Researcher: The target is a MerR family transcriptional regulator from Actinomycetota.

Target sequence: MSTDPLHPLDDPDHPVLTMSQAAELLGVQAAFLRSLDSGGVLSPHRSPGGHRRYSRAQLRIAARVRVLLDDGHPLSSAQVIVQLQDDLADAVADADAARQELRDHDSRSA

Starting nanobody, numbered sequentially along the chain: QVQLVETGGGLVQPGGSLRLSCTASGFLVEFYDMTWYRQAPGKQRELVAVIDAERDRTNYTDSVRGRFTISRDNTKNMVYLQMNSLKPEDTAVYYCNVRYSDSWGQGTQVTVSS

Predicted complex (target, then binder):
């Protein structure tokens, strides 16, 4: 029994899910996940028996790509869009933090 | 089978509150950006709120910002829309969906009327 404070299922980067489990959780076919591996979108870990293992973080990437492909984007464009979405989110978060710092500074100056 | 079912609509007076629920089956909502849309009679369906899968960031159309709150309960596989300070112009059928999906459920009717 593990006494690790971080249970493997709580770690979004821990690769515990089989291809069939991942497909079920996402509501996709297993063949879809294989195509993402073949296309270089995901690099799932291999178990000692050679079977693909997926992390929860990889499932989130797969879900985002699936939606973009269903909307008609080719795979290469979907990957770029996912990265741009993340970059935009990071930029917005940075801007919000900077504005909060400015407000905090102004309050102390009063 | 992938399915989204909206509930919680009803008749409410201006200034009132409602909480809409969206029950998902066939997939886990935690992996997808989830949305609420609404459609008033004779109008196009419009985006109301989004909750981002990866960081639970939310965004809202301007007319509801500060009054509506989208949230998610991953253990129940549900998405919610808390609607406060309701106005007659919020009257519409409300739909839950995966962001950018063109597959729609029946929605739930919200009517704000004195």
């Amino acid at each position: 029994m593990s006494t690790d404070p971080l249970h493997p299922l709580d770690d979004p980067d821990h690769p515990v899910l089989t291809m069939s489990q991942a497909a079920e959780l996402l509501g996709v076919q297993a063949a879809f996940l294989r195509s993402l591996d073949s296309g270089g979108v995901l690099s799932p870990h291999r178990s000692p028996g050679g079977h693909r293992r997926y992390s929860r973080a990889q499932l989130r990437i797969a879900a985002r790509v699936r939606v973009l492909l269903d909307d008609g984007h080719p795979l290469s464009s979907a990957q770029v869009i996912v990265q741009l979405q993340d970059d935009l989110a990071d930029a917005v978060a940075d801007a919000d933090a900077a504005r909060q710092e400015l407000r905090d500074h102004d309050s102390r100056s009063a | 089978q992938v399915q989204l079912v909206e509930t919680g609509g009803g008749l409410v007076q201006p200034g009132g509150s409602l909480r809409l629920s969206c029950t998902a089956s066939g997939f886990l909502v935690e992996f997808y950006d989830m949305t609420w849309y609404r459609q008033a009679p004779g109008k196009q369906r419009e985006l109301v709120a989004v909750i981002d899968a990866e960081r639970d960031r939310t965004n809202y159309t301007d007319s509801v910002r500060g009054r509506f709150t989208i949230s998610r309960d991953n253990t129940k596989n549900m998405v919610y829309l808390q609607m406060n300070s309701l106005k007659p112009e919020d009257t519409a059928v409300y739909y839950c969906n995966v962001r950018y999906s063109d597959s729609w459920g029946q929605g739930t009717q919200v009517t704000v009327s004195s």

All structures and outcomes here are computed rather than measured, with each change judged from a predicted interface.

The first trial pairs Y32F in the binder's CDR1 with R55G in CDR2. What happens?

Modeller: The design ranks lower. The binder's Tyr32 hydrogen-bonds to the target's Arg66 and Leu26 backbone and rests against Leu26, Ala63, Arg66 and Val67, while binder Arg55 only grazes the target. The variant cannot be placed reliably. Losing the tyrosine hydroxyl may matter, but the two replacements are not separated.

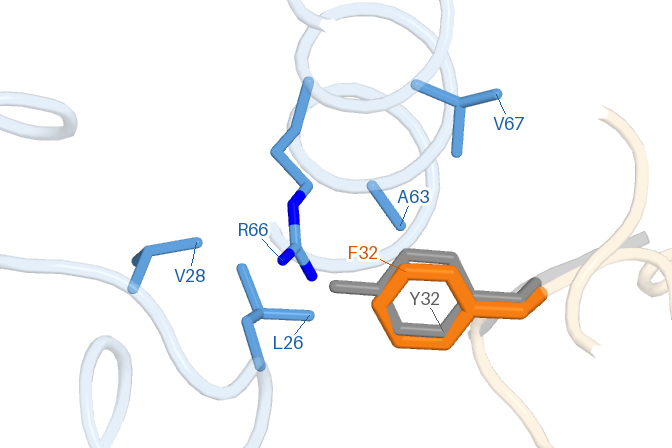
Y32F beside target Leu26, Ala63, Arg66 and Val67, with the old side chain gray, the new one orange and target residues blue. Throughout, dashed lines are the polar contacts of just the one model drawn; the description keeps to bonds found in a majority of the models.

Researcher: What about F31Y, also in CDR1?

Modeller: The modelled interaction gets weaker. The binder's Phe31 nestles among target Leu25, Leu26, Arg56, Leu59 and Arg60, and with tyrosine no dependable binding geometry emerges. A site lined by leucines and arginine stems probably accommodates an added hydroxyl poorly.

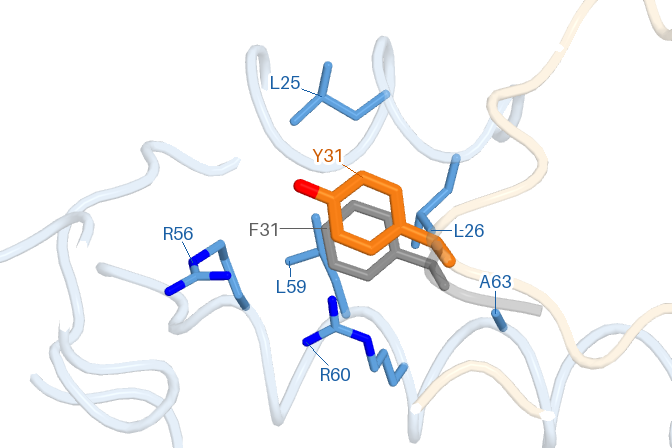
F31Y with target Leu25, Leu26, Arg56, Leu59, Arg60 and Ala63.

Researcher: And D52E in CDR2?

Modeller: The ranking is essentially unchanged. Neither acid keeps a lasting contact with the target, so the extra methylene seems to have nothing to act on. The starting design remains the running best.

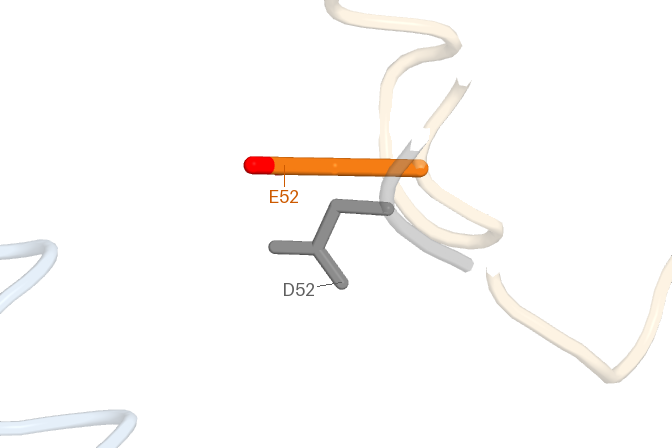
D52E, with no target residue near enough to be drawn.

Researcher: How does Y32S fare together with E54G in CDR2?

Modeller: The modelled interface deteriorates sharply, and the binder's placement becomes uncertain. Glycine removes a negative charge near the target's Asp86, which might be expected to help, but serine gives up the ring that covers target Ala63 and Val67. I suspect the lost packing, though neither replacement is tested alone.

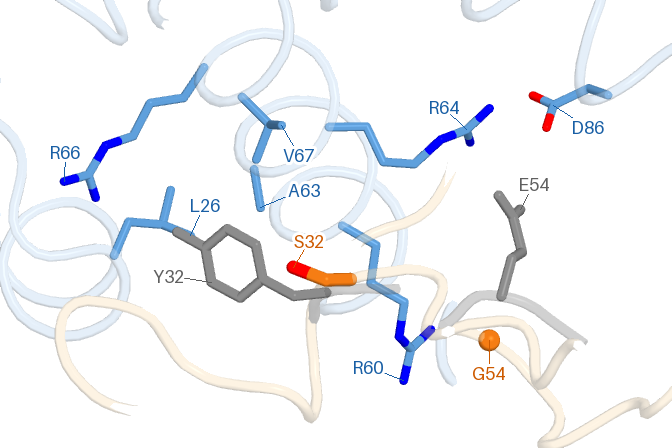
Y32S and E54G with target Leu26, Ala63, Arg66, Val67 and Asp86.

Researcher: What do F27H, L28S and Y32L do together in CDR1?

Modeller: They are predicted to stabilize the complex, and all three enter the running best. The binder shifts position. Its Phe27 only skimmed the target, whereas His27 lies against target Arg66 and Val67 and hydrogen-bonds to Asp70. Binder Ser28, like the leucine before it, bonds to the target's Leu25 backbone, but leans on Leu26 instead of Leu25. Binder Leu32 gives up the tyrosine's hydrogen bonds and fits against target Ala63, Arg64 and Val67.

Elsewhere, the binder's Gly26 backbone bonds to target Arg66, its Val98 meets Val67, and its Ser101 bonds to Asp71. Smaller side chains may let the loop settle differently, but the credit belongs to the set.

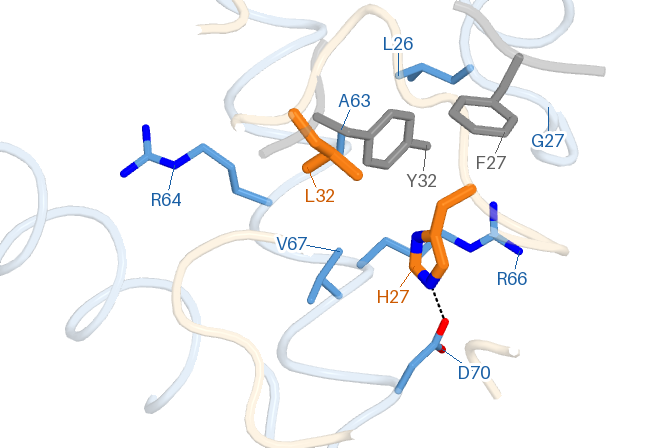
Y32L and F27H with target Ala63, Arg64, Arg66, Val67 and Asp70.

Researcher: On that design, what comes of G26Y in CDR1 with S103I in CDR3?

Modeller: This variant is predicted to bind more weakly. Binder Tyr26 still hydrogen-bonds to target Arg66, as the glycine backbone did, but Ile103 loses serine's bond to target Asp71 and only brushes Val67. The binder moves, and its Ser101 also lets go of Asp71, while its His27 stops packing against Arg66. Losing polar partners for the aspartate plausibly contributes.

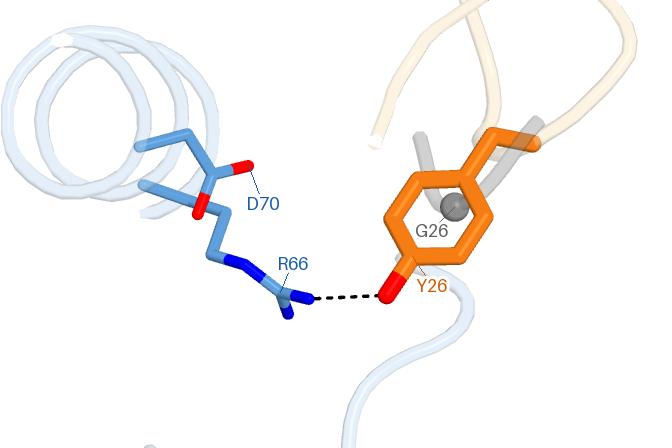
G26Y with target Arg66 and Asp70.

Researcher: What about S101R and D102N in CDR3?

Modeller: The modelled interaction gets stronger, so both are carried forward. Binder Arg101 turns serine's hydrogen bond with target Asp71 into a salt bridge. Asn102 loses the backbone bond that Asp102 made there, but also removes a negative charge near that acid. The binder's Ala53 gains contact with target Arg60, while its Val98 leaves Val67 and its Ser103 leaves Asp71. Better charge matching is a likely explanation for the pair's gain.

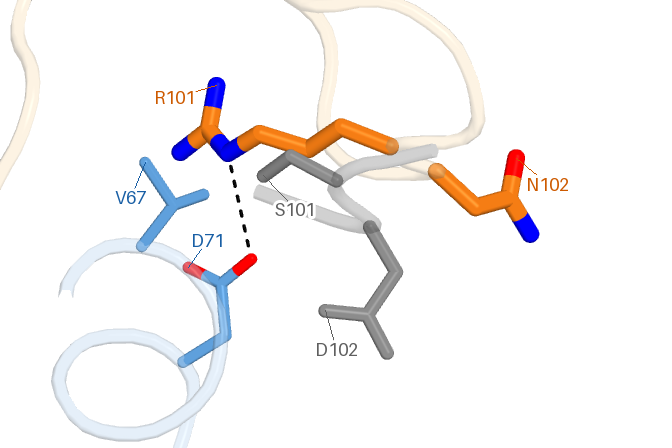
S101R and D102N with target Val67 and Asp71.

Researcher: And G26N alone?

Modeller: It ranks higher and joins the running best. Binder Asn26 makes the same backbone bond to target Arg66 as glycine. The gains lie elsewhere: binder His27 packs against target Asp70, Val98 returns to Val67, and Arg101 nestles against Asp71. Asparagine may steady the loop, although its own contacts don't explain the improvement.

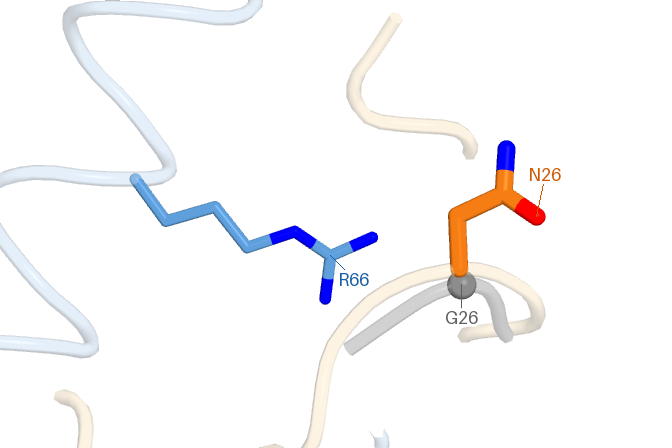
G26N with target Arg66.

Researcher: What does L32K do?

Modeller: It is predicted to destabilize the complex severely, leaving no trustworthy arrangement of the chains. The binder's Leu32 covers target Ala63, Arg64 and Val67. Lysine would bring a positive charge onto a largely nonpolar patch beside an arginine, probably costing both desolvation and repulsion.

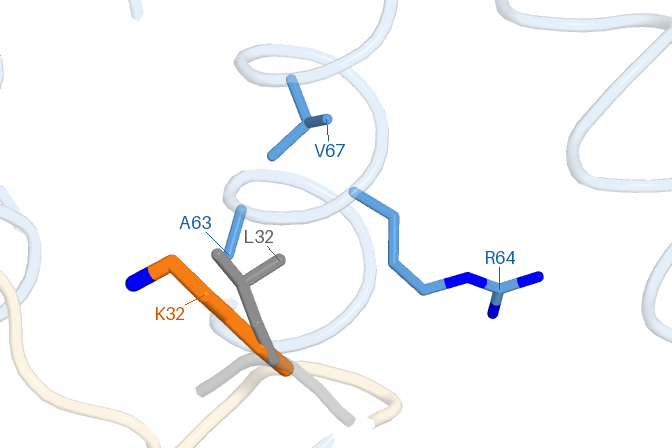
L32K with target Ala63, Arg64 and Val67.

Researcher: How about E30P in CDR1?

Modeller: The modelled interface deteriorates. The binder's Glu30 forms a salt bridge with target Arg56, and proline offers no lasting contact in return. Binder Ser28 picks up contacts with target Ala63 and the Leu26 backbone, but binder Asn26 and His27 lose their hold on Arg66, and His27 also leaves Val67. Both the missing charge and proline's constraint on the loop could contribute.

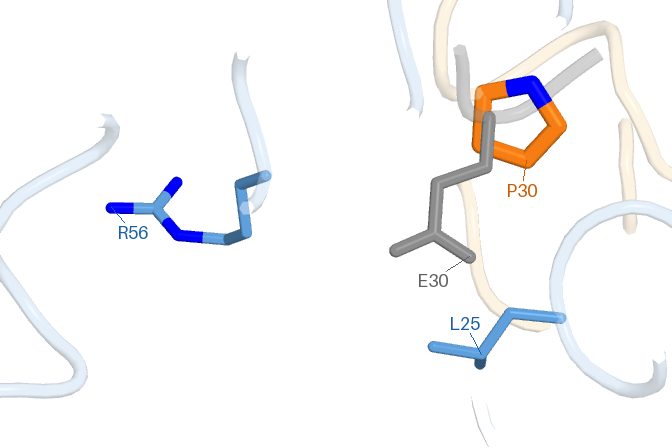
E30P with target Leu25 and Arg56.

Researcher: What happens with N26Y and L32W, plus Y100N in CDR3?

Modeller: The design ranks far lower. Binder Trp32 reaches target Leu26 and Arg66 as well as Ala63 and Val67, but loses Arg64, and the binder is displaced. Its Tyr26 lacks the backbone bond to target Arg66, and its Asn100 only grazes target Gln85, where tyrosine packed. Binder Val2 and His27 both leave Val67. New hydrogen bonds from binder Ser28 and Asn102 apparently cannot compensate.

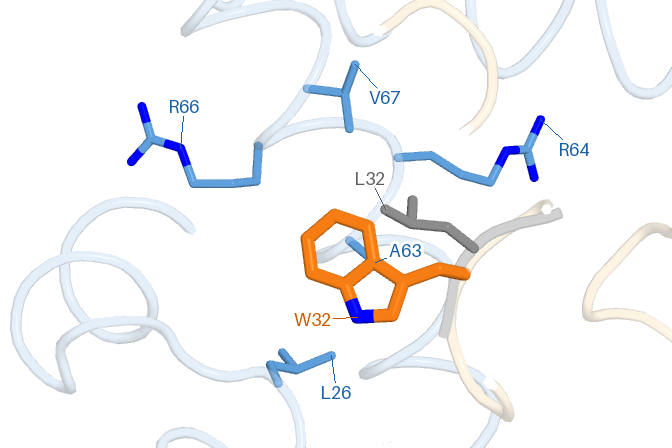
L32W with target Leu26, Ala63, Arg64, Arg66 and Val67.

Researcher: And H27F, S28L and L32Y, which restore the starting residues there?

Modeller: Predicted binding is much weaker. Binder Tyr32 regains its bond to the target's Leu26 backbone, but binder Phe27 loses histidine's contacts with Arg66, Val67 and Asp70. Binder Leu28 rests on target Leu25 without serine's hydrogen bond. As the binder shifts, its Phe31 also leaves target Arg60. This supports the value of the earlier trio without singling out a member.

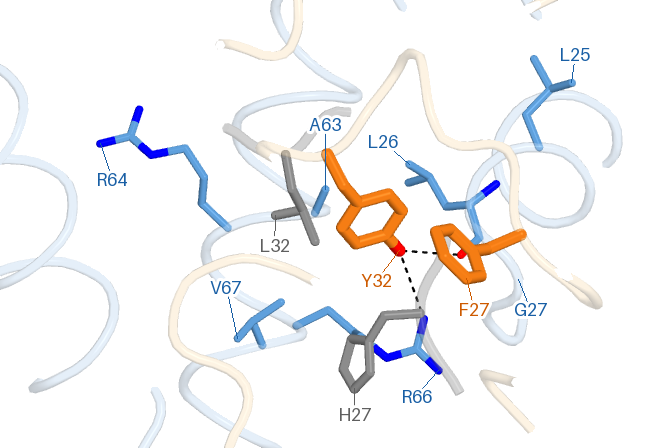
L32Y and H27F with target Leu26, Ala63, Arg66 and Val67.

Researcher: What about L32F with Y100N?

Modeller: The modelled interaction gets far weaker. Binder Phe32 trades target Arg64 for Leu26, while binder Asn100 hydrogen-bonds to target Gln85 and touches Leu68. Despite those new contacts, the binder moves, its Asn26 and His27 lose contacts with target Arg66, and its Val2 leaves Val67. The ring may fit this arrangement poorly, but losing Tyr100 could also matter.

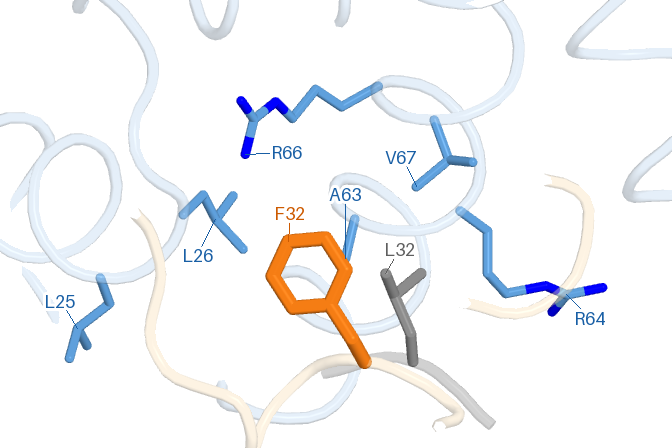
L32F with target Leu26, Ala63, Arg64 and Val67.

Researcher: How does S28M fare with L32W?

Modeller: The modelled interface deteriorates greatly. Binder Met28 keeps neither serine's bond to the target's Leu25 backbone nor its packing on Leu26. Binder Trp32 again spreads toward target Leu26 and Arg66, and the binder's Val2, Asn26 and His27 lose contacts. Every aromatic put in place of Leu32 comes with a shifted binder, which suggests crowding, though each has companion replacements.

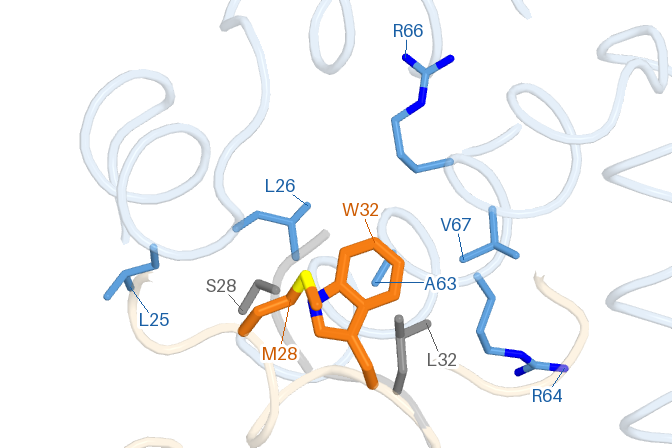
L32W and S28M with target Leu25, Leu26, Ala63, Arg66 and Val67.

Researcher: What do N26G and H27F give?

Modeller: They are predicted to destabilize the complex. Binder Gly26 makes only glancing contact with target Arg66, and binder Phe27, unable to hydrogen-bond through its ring, loses Asp70 along with Arg66 and Val67. The binder's Val2 gains contact with Asp70 and its Ser28 with the target's Leu26 backbone, seemingly too little in exchange. Glycine already ranked below asparagine, so phenylalanine's share is unclear.

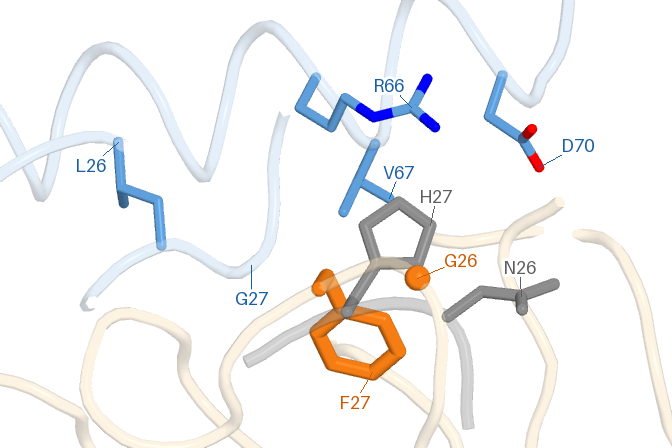
H27F and N26G with target Leu26, Arg66, Val67 and Asp70.

Researcher: And N26L?

Modeller: The ranking holds about level, so the running best keeps asparagine. The leucine just brushes target Val67 and lacks the bond to Arg66. Binder His27 loses its packing on Arg66 and Val67 and its bond to Asp70, while binder Gln1 gains a backbone bond to Asp70. The contacts don't readily explain the tie, which cautions against treating any of those bonds as indispensable.

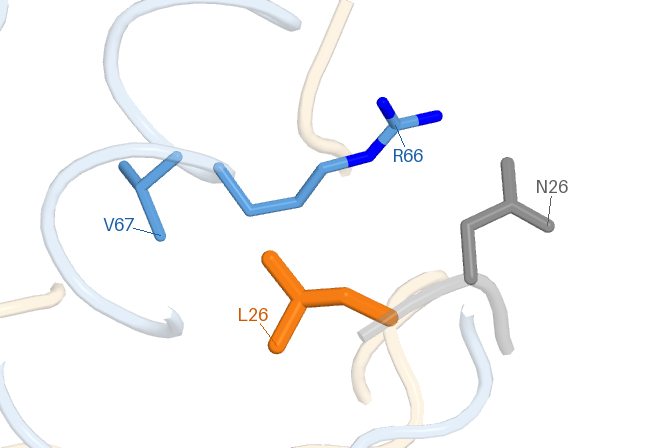
N26L with target Arg66 and Val67.

Researcher: Which design is best overall?

Modeller: The one carrying G26N, F27H, L28S, Y32L, S101R and D102N. It ranks far higher than the start, and its interface is confidently predicted.

Its sequence is: QVQLVETGGGLVQPGGSLRLSCTASNHSVEFLDMTWYRQAPGKQRELVAVIDAERDRTNYTDSVRGRFTISRDNTKNMVYLQMNSLKPEDTAVYYCNVRYRNSWGQGTQVTVSS

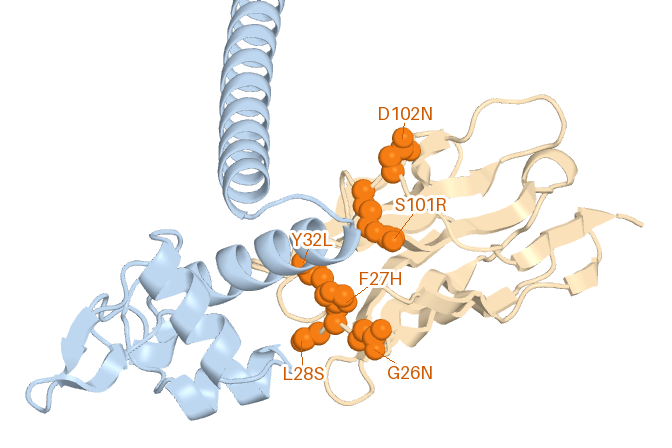
The final complex, with the target pale blue, the binder pale orange and side chains that differ from the start as orange spheres.

Researcher: What does this target want from a binder?

Modeller: The predictions favor nonpolar packing on its helices, bordered by matched polar groups. CDR1 carries most of the interface. Binder Phe31 fills the site around target Leu25, Leu26 and Leu59, and a compact aliphatic residue, binder Leu32, covers Ala63 and Val67, helped on Val67 by binder Val2 and Val98.

Around that core, they favor an acid at binder position 30 for target Arg56, a small polar residue at 28 for the Leu25 backbone, histidine at 27 for Asp70, and asparagine at 26, although leucine does about as well. In CDR3, they favor arginine at 101 for target Asp71 beside a neutral 102, with Tyr100 retained against Gln85.

They disfavor tyrosine at binder position 31, proline at 30 and lysine at 32. With less certainty, because those replacements come in combinations, they also disfavor serine or aromatic rings at 32 and larger nonpolar side chains at 27 and 28.